A tryptophan sits on one strand of CutA, a bacterial divalent-cation tolerance protein, in a patch it shares with tyrosines, histidines and several glutamates. That patch is the target of the nanobody studied here. All the structures and binding effects that follow come from calculation, not experiment.

Target sequence: MIIIQTTVGDDKNAKELINLLLETNKIACGTFHTIQSSYKWKDEIINEPEVEVSMYTSEALLREVVDIVKQRHHYELPKITVLEPVYTLPEYDEWVNSSTT

Starting nanobody: DVQLVESGGGLVQPGGSLRLSCAASGRTGDMANYGWFRQAPGKEREFIGAIYSKSGKTYYALSEKGRFTISRDNSKNTLYLQMNSLRPEDTAVYYCAARKGKHLQESLYEYWGQGTLVTVSS

Structure prediction before any mutation:
Amino acid sequence: MIIIQTTVGDDKNAKELINLLLETNKIACGTFHTIQSSYKWKDEIINEPEVEVSMYTSEALLREVVDIVKQRHHYELPKITVLEPVYTLPEYDEWVNSSTT
Amino acid sequence: DVQLVESGGGLVQPGGSLRLSCAASGRTGDMANYGWFRQAPGKEREFIGAIYSKSGKTYYALSEKGRFTISRDNSKNTLYLQMNSLRPEDTAVYYCAARKGKHLQESLYEYWGQGTLVTVSS
Repeated sequence: MIIIQTTVGDDKNAKELINLLLETNKIACGTFHTIQSSYKWKDEIINEPEVEVSMYTSEALLREVVDIVKQRHHYELPKITVLEPVYTLPEYDEWVNSSTT
Repeated sequence: DVQLVESGGGLVQPGGSLRLSCAASGRTGDMANYGWFRQAPGKEREFIGAIYSKSGKTYYALSEKGRFTISRDNSKNTLYLQMNSLRPEDTAVYYCAARKGKHLQESLYEYWGQGTLVTVSS
């Protein structure tokens, strides 16, 4: 099992992305929550809310899911990172693998 | 800081076409992206789409069905909204907006024009 993370603008964008990937069986689960982001823009530090999205899928689907997230993303340069868990509950890992194609 | 002035609104028949313009002036080099919005009478403001200043990449709201096209003339600091196959429900005040920051977030546009009225009626 892997976790693919990105940030989007709001809950609506998060739900749209998660629903697309769920409906196509590319992820087993999607979670999202509001975060505060700080980053540089020109000579300023921008502080703004975003929504962080975590998508749980099989390792075999890494490239396909990343490509879909990139294609559907509204940002010009999206943050897309993949996390590999040190441990996943075996029954959950099995469910993720059986729920995704 | 930028100033935005929309133009090109007016009365158009159903099925017609209209091109809106948004002239940007001031510190346009600090703006990351520009957006188009509309507000029909008695309704909430609705995001139409956006264009990034650097790449020219466009994004359209999911509800938008390909009748509208956003473009930009970099040499004139002018945005355009091409509207085709217009319907009575497209009647609204149309606004352009701009923001700093590299993220696209509909709620975080900082600079707004005063709007231009589009009426679609026979």

Numbering runs sequentially along each chain, not by an antibody scheme. The nanobody's CDR1 loop meets CutA's Trp41, CDR2 lies against the target loop from His74 to Glu76, and CDR3 covers the strands bearing CutA's Tyr39, Glu44 and Glu48. Every mutation is made in the best nanobody so far, called the current lead.

What happens when Asp30Glu in CDR1 is combined with Ser55Tyr in CDR2?

Result: Predicted binding is much weaker. In the starting design, the backbone of Asp30 hydrogen-bonds to CutA's Trp41, and Ser55 to CutA's Glu76. A bulky tyrosine may not fit in the serine's place, but the mutant cannot be positioned reliably enough to tell.

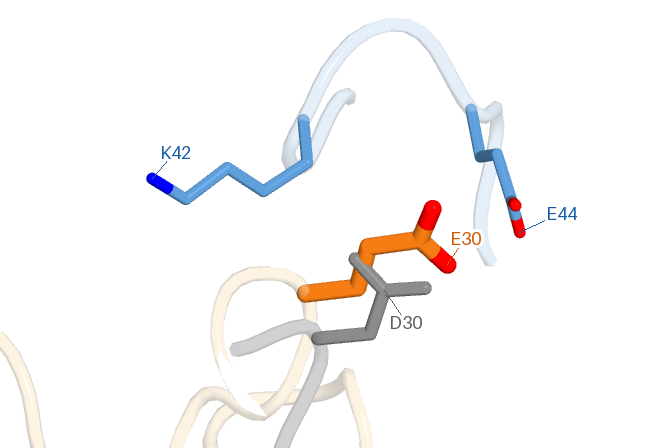
Asp30Glu, with the old side chain gray, the new one orange, and CutA's Lys42 and Glu44 blue. In every panel, a dashed line is a polar contact in that particular model; only those that persist from model to model count as bonds in the text.

How does the nanobody fare with Ala32Thr, Tyr59Arg and Leu108His, one in each CDR?

Result: It is predicted to bind worse. The original residues rest against CutA's Trp41, His74 and Glu48, respectively. Each replacement is more polar and might pack less well, though the new contacts are uncertain.

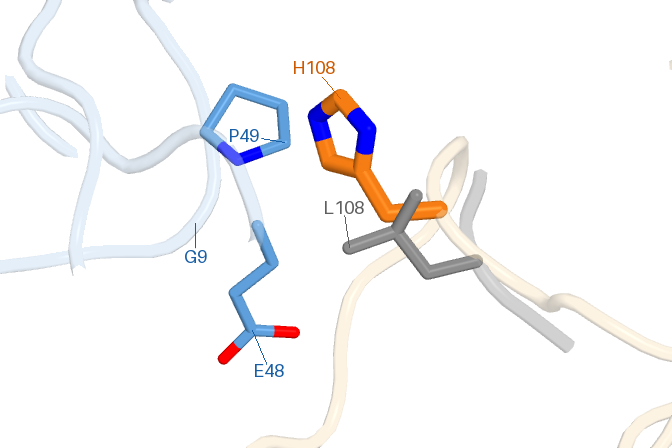
Leu108His beside CutA's Gly9, Glu48 and Pro49.

What about Tyr59His in CDR2 with Lys102Thr in CDR3?

Result: The pair is predicted to impair binding severely. Tyr59 hydrogen-bonds to the target's His74, while Lys102 lies along the target's Tyr39 and Trp41. Threonine is probably too short to cover those rings, but no dependable structure confirms this.

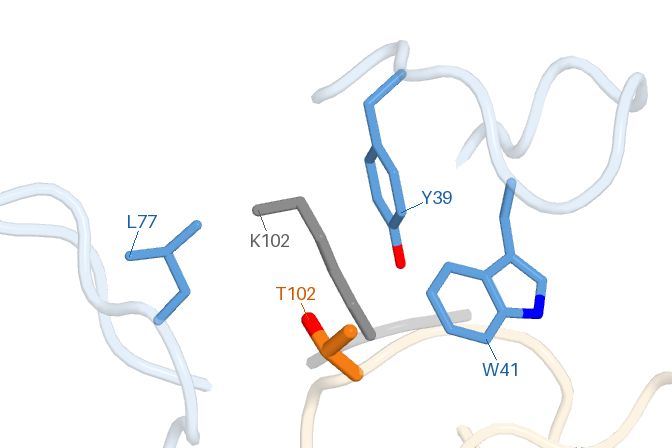
Lys102Thr with CutA's Tyr39, Trp41 and Leu77.

Within CDR3, what do Gln105Tyr and Leu108His do?

Result: Predicted binding is weaker, and the mutant's placement is unclear. Gln105 hydrogen-bonds to CutA's Glu48 and Pro49 backbone, an arrangement a rigid tyrosine may be unable to copy. Leu108 touches the same glutamate, so either mutation could be responsible.

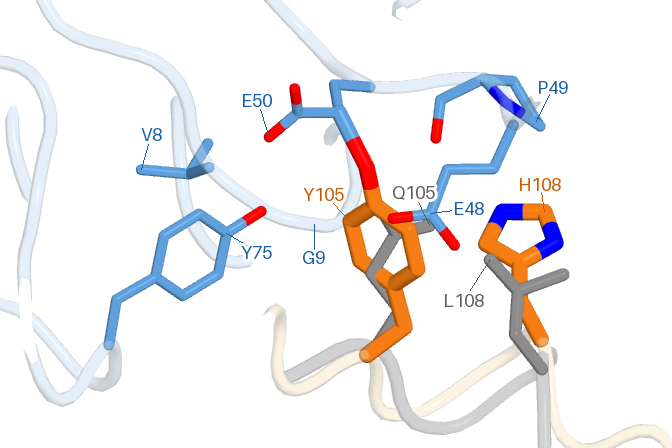
Gln105Tyr and Leu108His near CutA's Gly9, Glu48, Pro49 and Glu50.

What if two basic CDR3 residues change, through Arg99Lys and Lys100Met?

Result: Predicted binding is about the same, so the starting design remains the current lead. Lys99 keeps the salt bridge to CutA's Glu48. Met100 still touches CutA's Trp41 but cannot pair with its Glu44. The nanobody's Arg27 takes up that salt bridge, which may offset the loss.

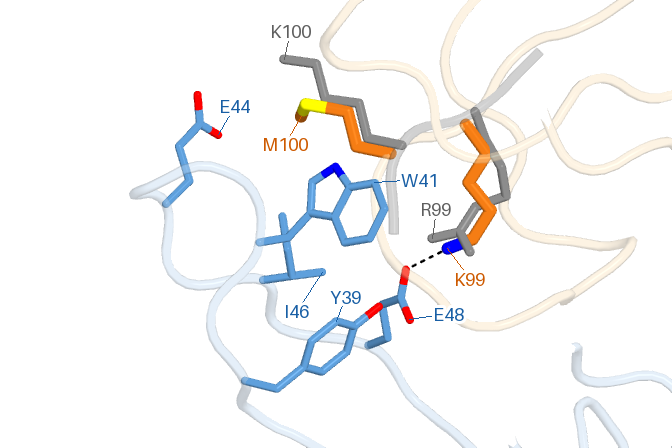
Arg99Lys and Lys100Met facing CutA's Trp41, Glu44 and Glu48.

How do Lys57Arg in CDR2 and Lys102Arg and Gln105Pro in CDR3 act together?

Result: This mutant is predicted to bind worse, with no trustworthy picture of its contacts. In the current lead, Lys57 bonds to the backbone of CutA's Tyr75, and Lys102 lies on the target's aromatic rings. Arginine preserves their charges, whereas proline removes Gln105's hydrogen-bonding amide and restricts the loop, making it a plausible but unproven cause.

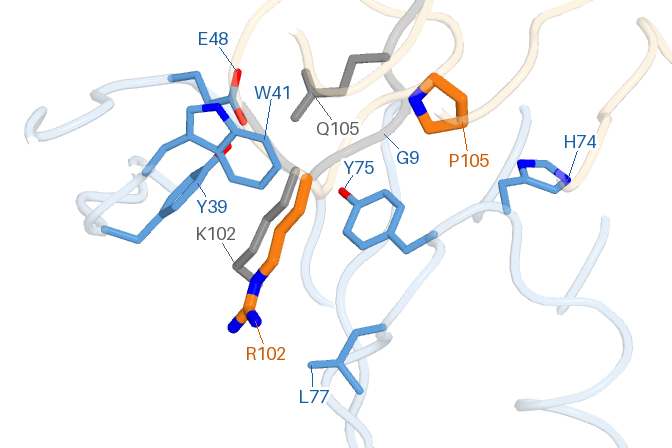
Lys102Arg and Gln105Pro among CutA's Gly9, Tyr39, Trp41 and Glu48.

What follows from Lys54His and Tyr59Arg, both in CDR2?

Result: Binding is predicted to be far weaker. Lys54 only grazes CutA's Glu76, so suspicion falls on the loss of Tyr59's contact with the target's His74. Without a reliable model of this complex, that remains a guess.

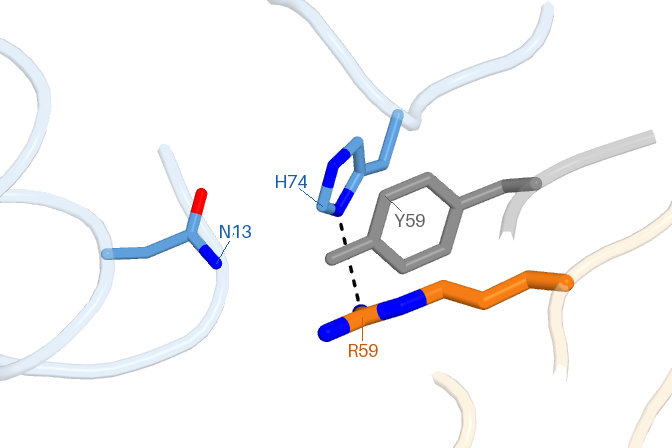
Tyr59Arg next to CutA's Asn13 and His74.

What is the effect of Tyr52Phe and Ser55Ala in CDR2, plus Leu108Phe in CDR3?

Result: The mutant is predicted to bind much worse and finds no convincing position. Tyr52 hydrogen-bonds to the backbone of CutA's His74 and Glu76, and Ser55 bonds to that glutamate too. Removing both hydroxyls may loosen CDR2, while the larger Phe108 may crowd the target's Glu48.

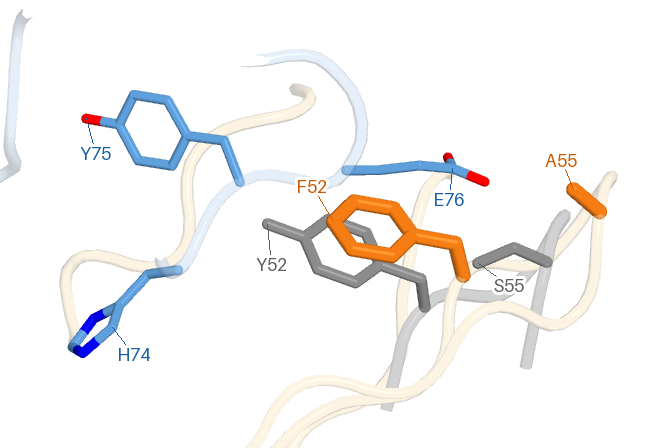
Tyr52Phe and Ser55Ala against CutA's His74, Tyr75 and Glu76.

What does Tyr52Leu do alone?

Result: It is predicted to impair binding. Besides its hydrogen bonds, Tyr52 presses against CutA's Tyr75 and Glu76. Leucine's contacts are unresolved, but it lacks both the flat ring and the hydroxyl, suggesting that hydrophobic bulk is not enough here.

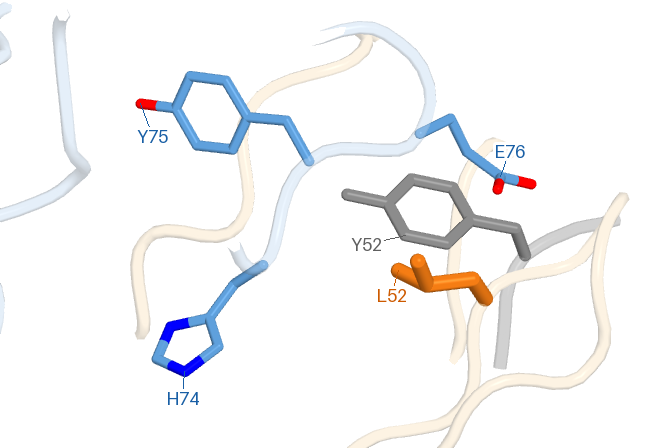
Tyr52Leu beside CutA's His74, Tyr75 and Glu76.

How does Lys54Asp in CDR2 combine with Lys100Arg and His103Asn in CDR3?

Result: The mutant is predicted to bind better and becomes the current lead. Asp54 gains a salt bridge to CutA's Lys42. Arg100 keeps the bridge to the target's Glu44 and bonds through its own backbone to the target's Trp41. Where His103 lay against CutA's Tyr39, Glu50 and Tyr75, Asn103 hydrogen-bonds to the target backbone at Gly9 and Pro49. This may make room for the nanobody's Lys102, which now pairs with that Glu50, although no single mutation can take the credit.

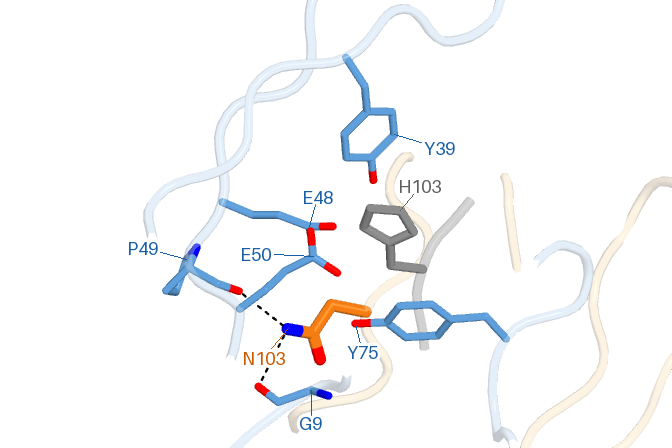
His103Asn amid CutA's Gly9, Tyr39, Pro49, Glu50 and Tyr75.

On this new background, what comes of Ala32Ile, Tyr52Ser and Lys102Phe?

Result: Predicted binding is far weaker, and the bound arrangement is uncertain. Serine removes the ring that meets CutA's Tyr75, phenylalanine removes the charge paired with its Glu50, and isoleucine adds bulk beside its Trp41. Any of these could contribute.

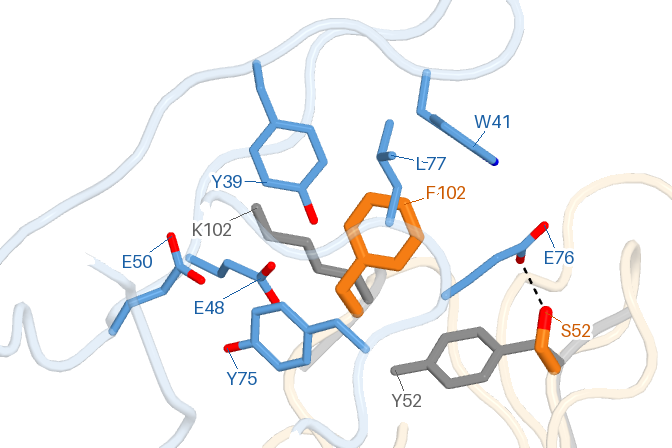
Lys102Phe and Tyr52Ser with CutA's Tyr39, Glu50, Tyr75 and Glu76.

What happens when Asp30Arg and Asp54Lys reverse two charges?

Result: They are predicted to improve binding, and both are carried forward. Asp30 sat near CutA's Glu44, a like charge, whereas Arg30 forms a salt bridge with it and retains the backbone bond to the target's Trp41. The restored Lys54 gives up the bridge to CutA's Lys42 and touches that tryptophan instead. Turning repulsion into attraction is a likely explanation, though it is not tested alone.

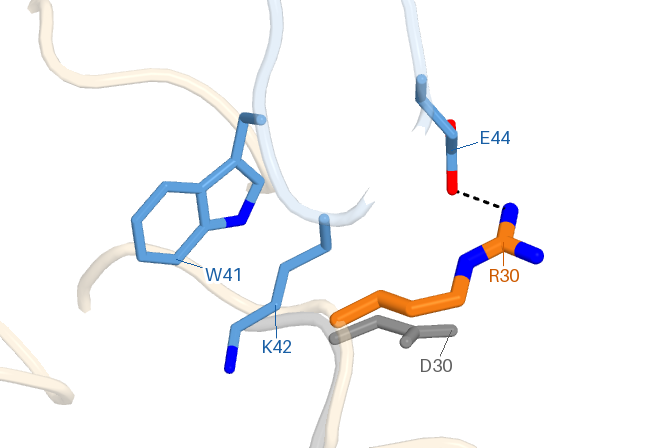
Asp30Arg near CutA's Trp41, Lys42 and Glu44.

How does CDR2 respond to Lys57Leu?

Result: Predicted binding is essentially unchanged, and the current lead keeps its lysine. Leucine still touches CutA's Glu76 but loses the hydrogen bonds to the target backbone at His73 and Tyr75. Those bonds may add little overall, perhaps because water competes for them.

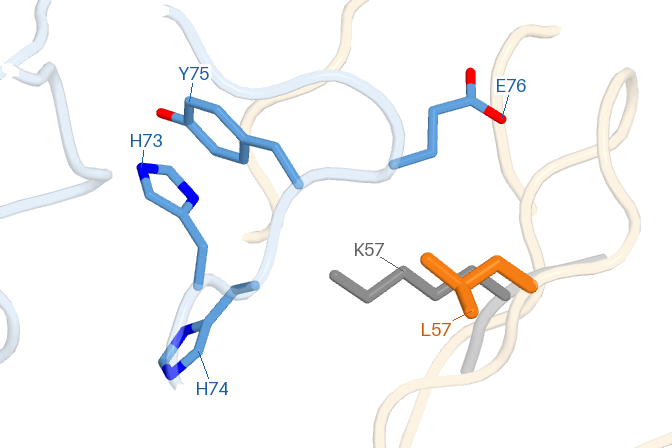
Lys57Leu along CutA's loop from His73 to Glu76.

And what of Tyr59Thr by itself?

Result: Predicted binding is stronger, making this mutant the current lead. Like tyrosine, threonine touches and hydrogen-bonds to CutA's His74, so the local contacts do not explain the gain. Elsewhere, framework residue Leu62 meets the target's Glu16 and Arg30 bonds to the target's Lys42 backbone, while the nanobody's Gln105 loses some packing. The smaller side chain may let the nanobody settle differently.

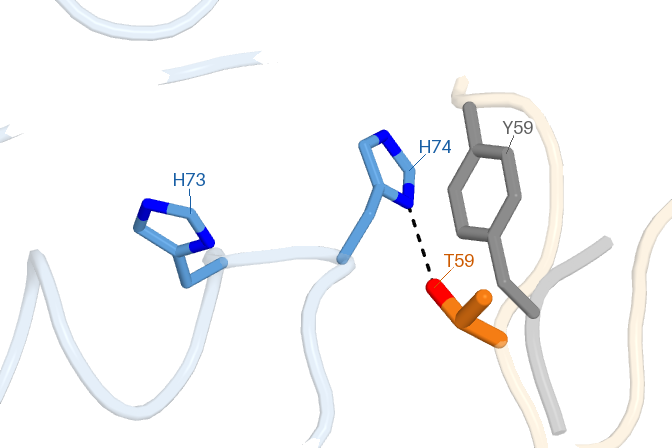
Tyr59Thr beside CutA's His73 and His74.

What do Gly29Ser in CDR1 and Tyr52Phe in CDR2 bring?

Result: The mutant is predicted to bind worse. Position 29 skims CutA's Lys42 either way, and Phe52 keeps the packing against its Tyr75 and Glu76. However, the nanobody's Lys57 loses its own packing there and its bond to CutA's His73 backbone. The tyrosine hydroxyl may help organize CDR2, although losing a flexible glycine could also matter.

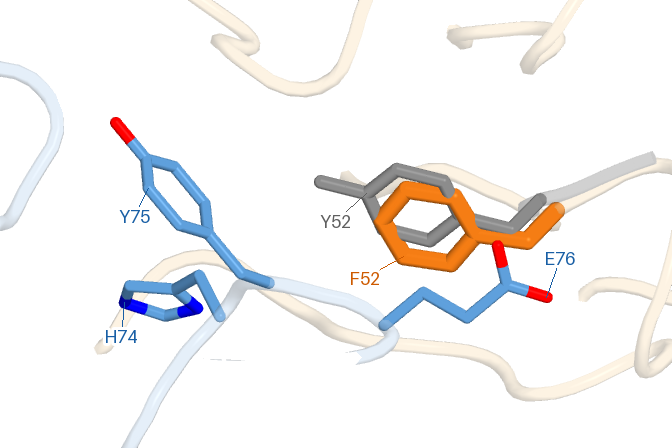
Tyr52Phe with CutA's His74, Tyr75 and Glu76.

How does CDR2 fare with Tyr52Gln and Thr59Ile?

Result: These mutations are predicted to impair binding greatly. Gln52 reaches CutA's Glu76 but no longer rests on its Tyr75. Ile59 still touches the target's His74 but has no hydroxyl to bond with it. Together, these losses probably loosen the hold on that loop.

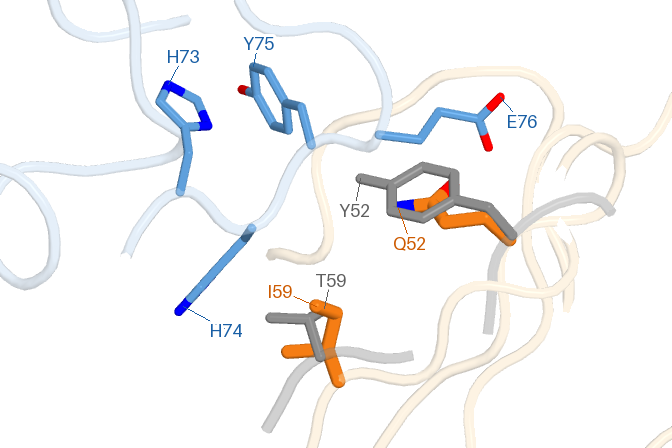
Tyr52Gln and Thr59Ile facing CutA's His73, His74, Tyr75 and Glu76.

The best design overall is the mutant that introduces Tyr59Thr. It differs from the start by Asp30Arg, Tyr59Thr, Lys100Arg and His103Asn, with position 54 back to lysine. It is predicted to bind far better than the starting nanobody, with moderate confidence in the modelled interface.

Final nanobody: DVQLVESGGGLVQPGGSLRLSCAASGRTGRMANYGWFRQAPGKEREFIGAIYSKSGKTTYALSEKGRFTISRDNSKNTLYLQMNSLRPEDTAVYYCAARRGKNLQESLYEYWGQGTLVTVSS

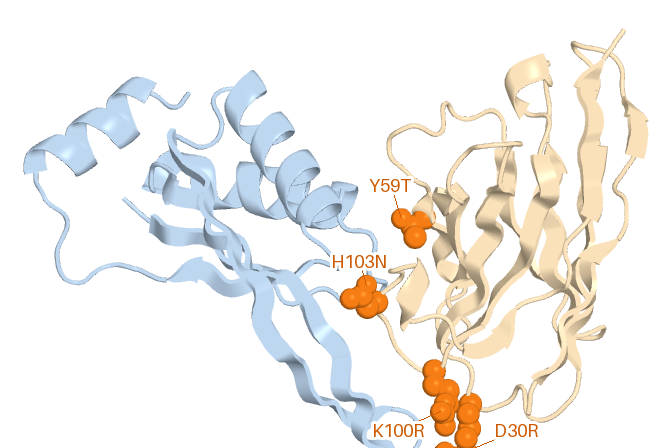
The final complex, with CutA pale blue, the nanobody pale orange, and side chains that differ from the start as orange spheres.

Against CutA, the predictions favor positive charges facing the acidic strands: the nanobody's Arg30 and Arg100 at the target's Glu44, arginine or lysine at position 99 for its Glu48, and Lys102 at its Glu50. They also favor keeping the small Ala32 against CutA's Trp41, and the compact amide of Asn103 where it can reach the target backbone.

Along the target's His74 to Glu76 loop, the favored nanobody residues are tyrosine at 52 and small hydroxyl-bearing side chains at 55 and 59, while position 57 accepts leucine as well as lysine. Much of this evidence comes from combined mutations, so individual preferences are tentative. The predictions argue against an acidic residue near CutA's Glu44, against arginine at nanobody position 59 and, most consistently, against replacing the nanobody's Tyr52.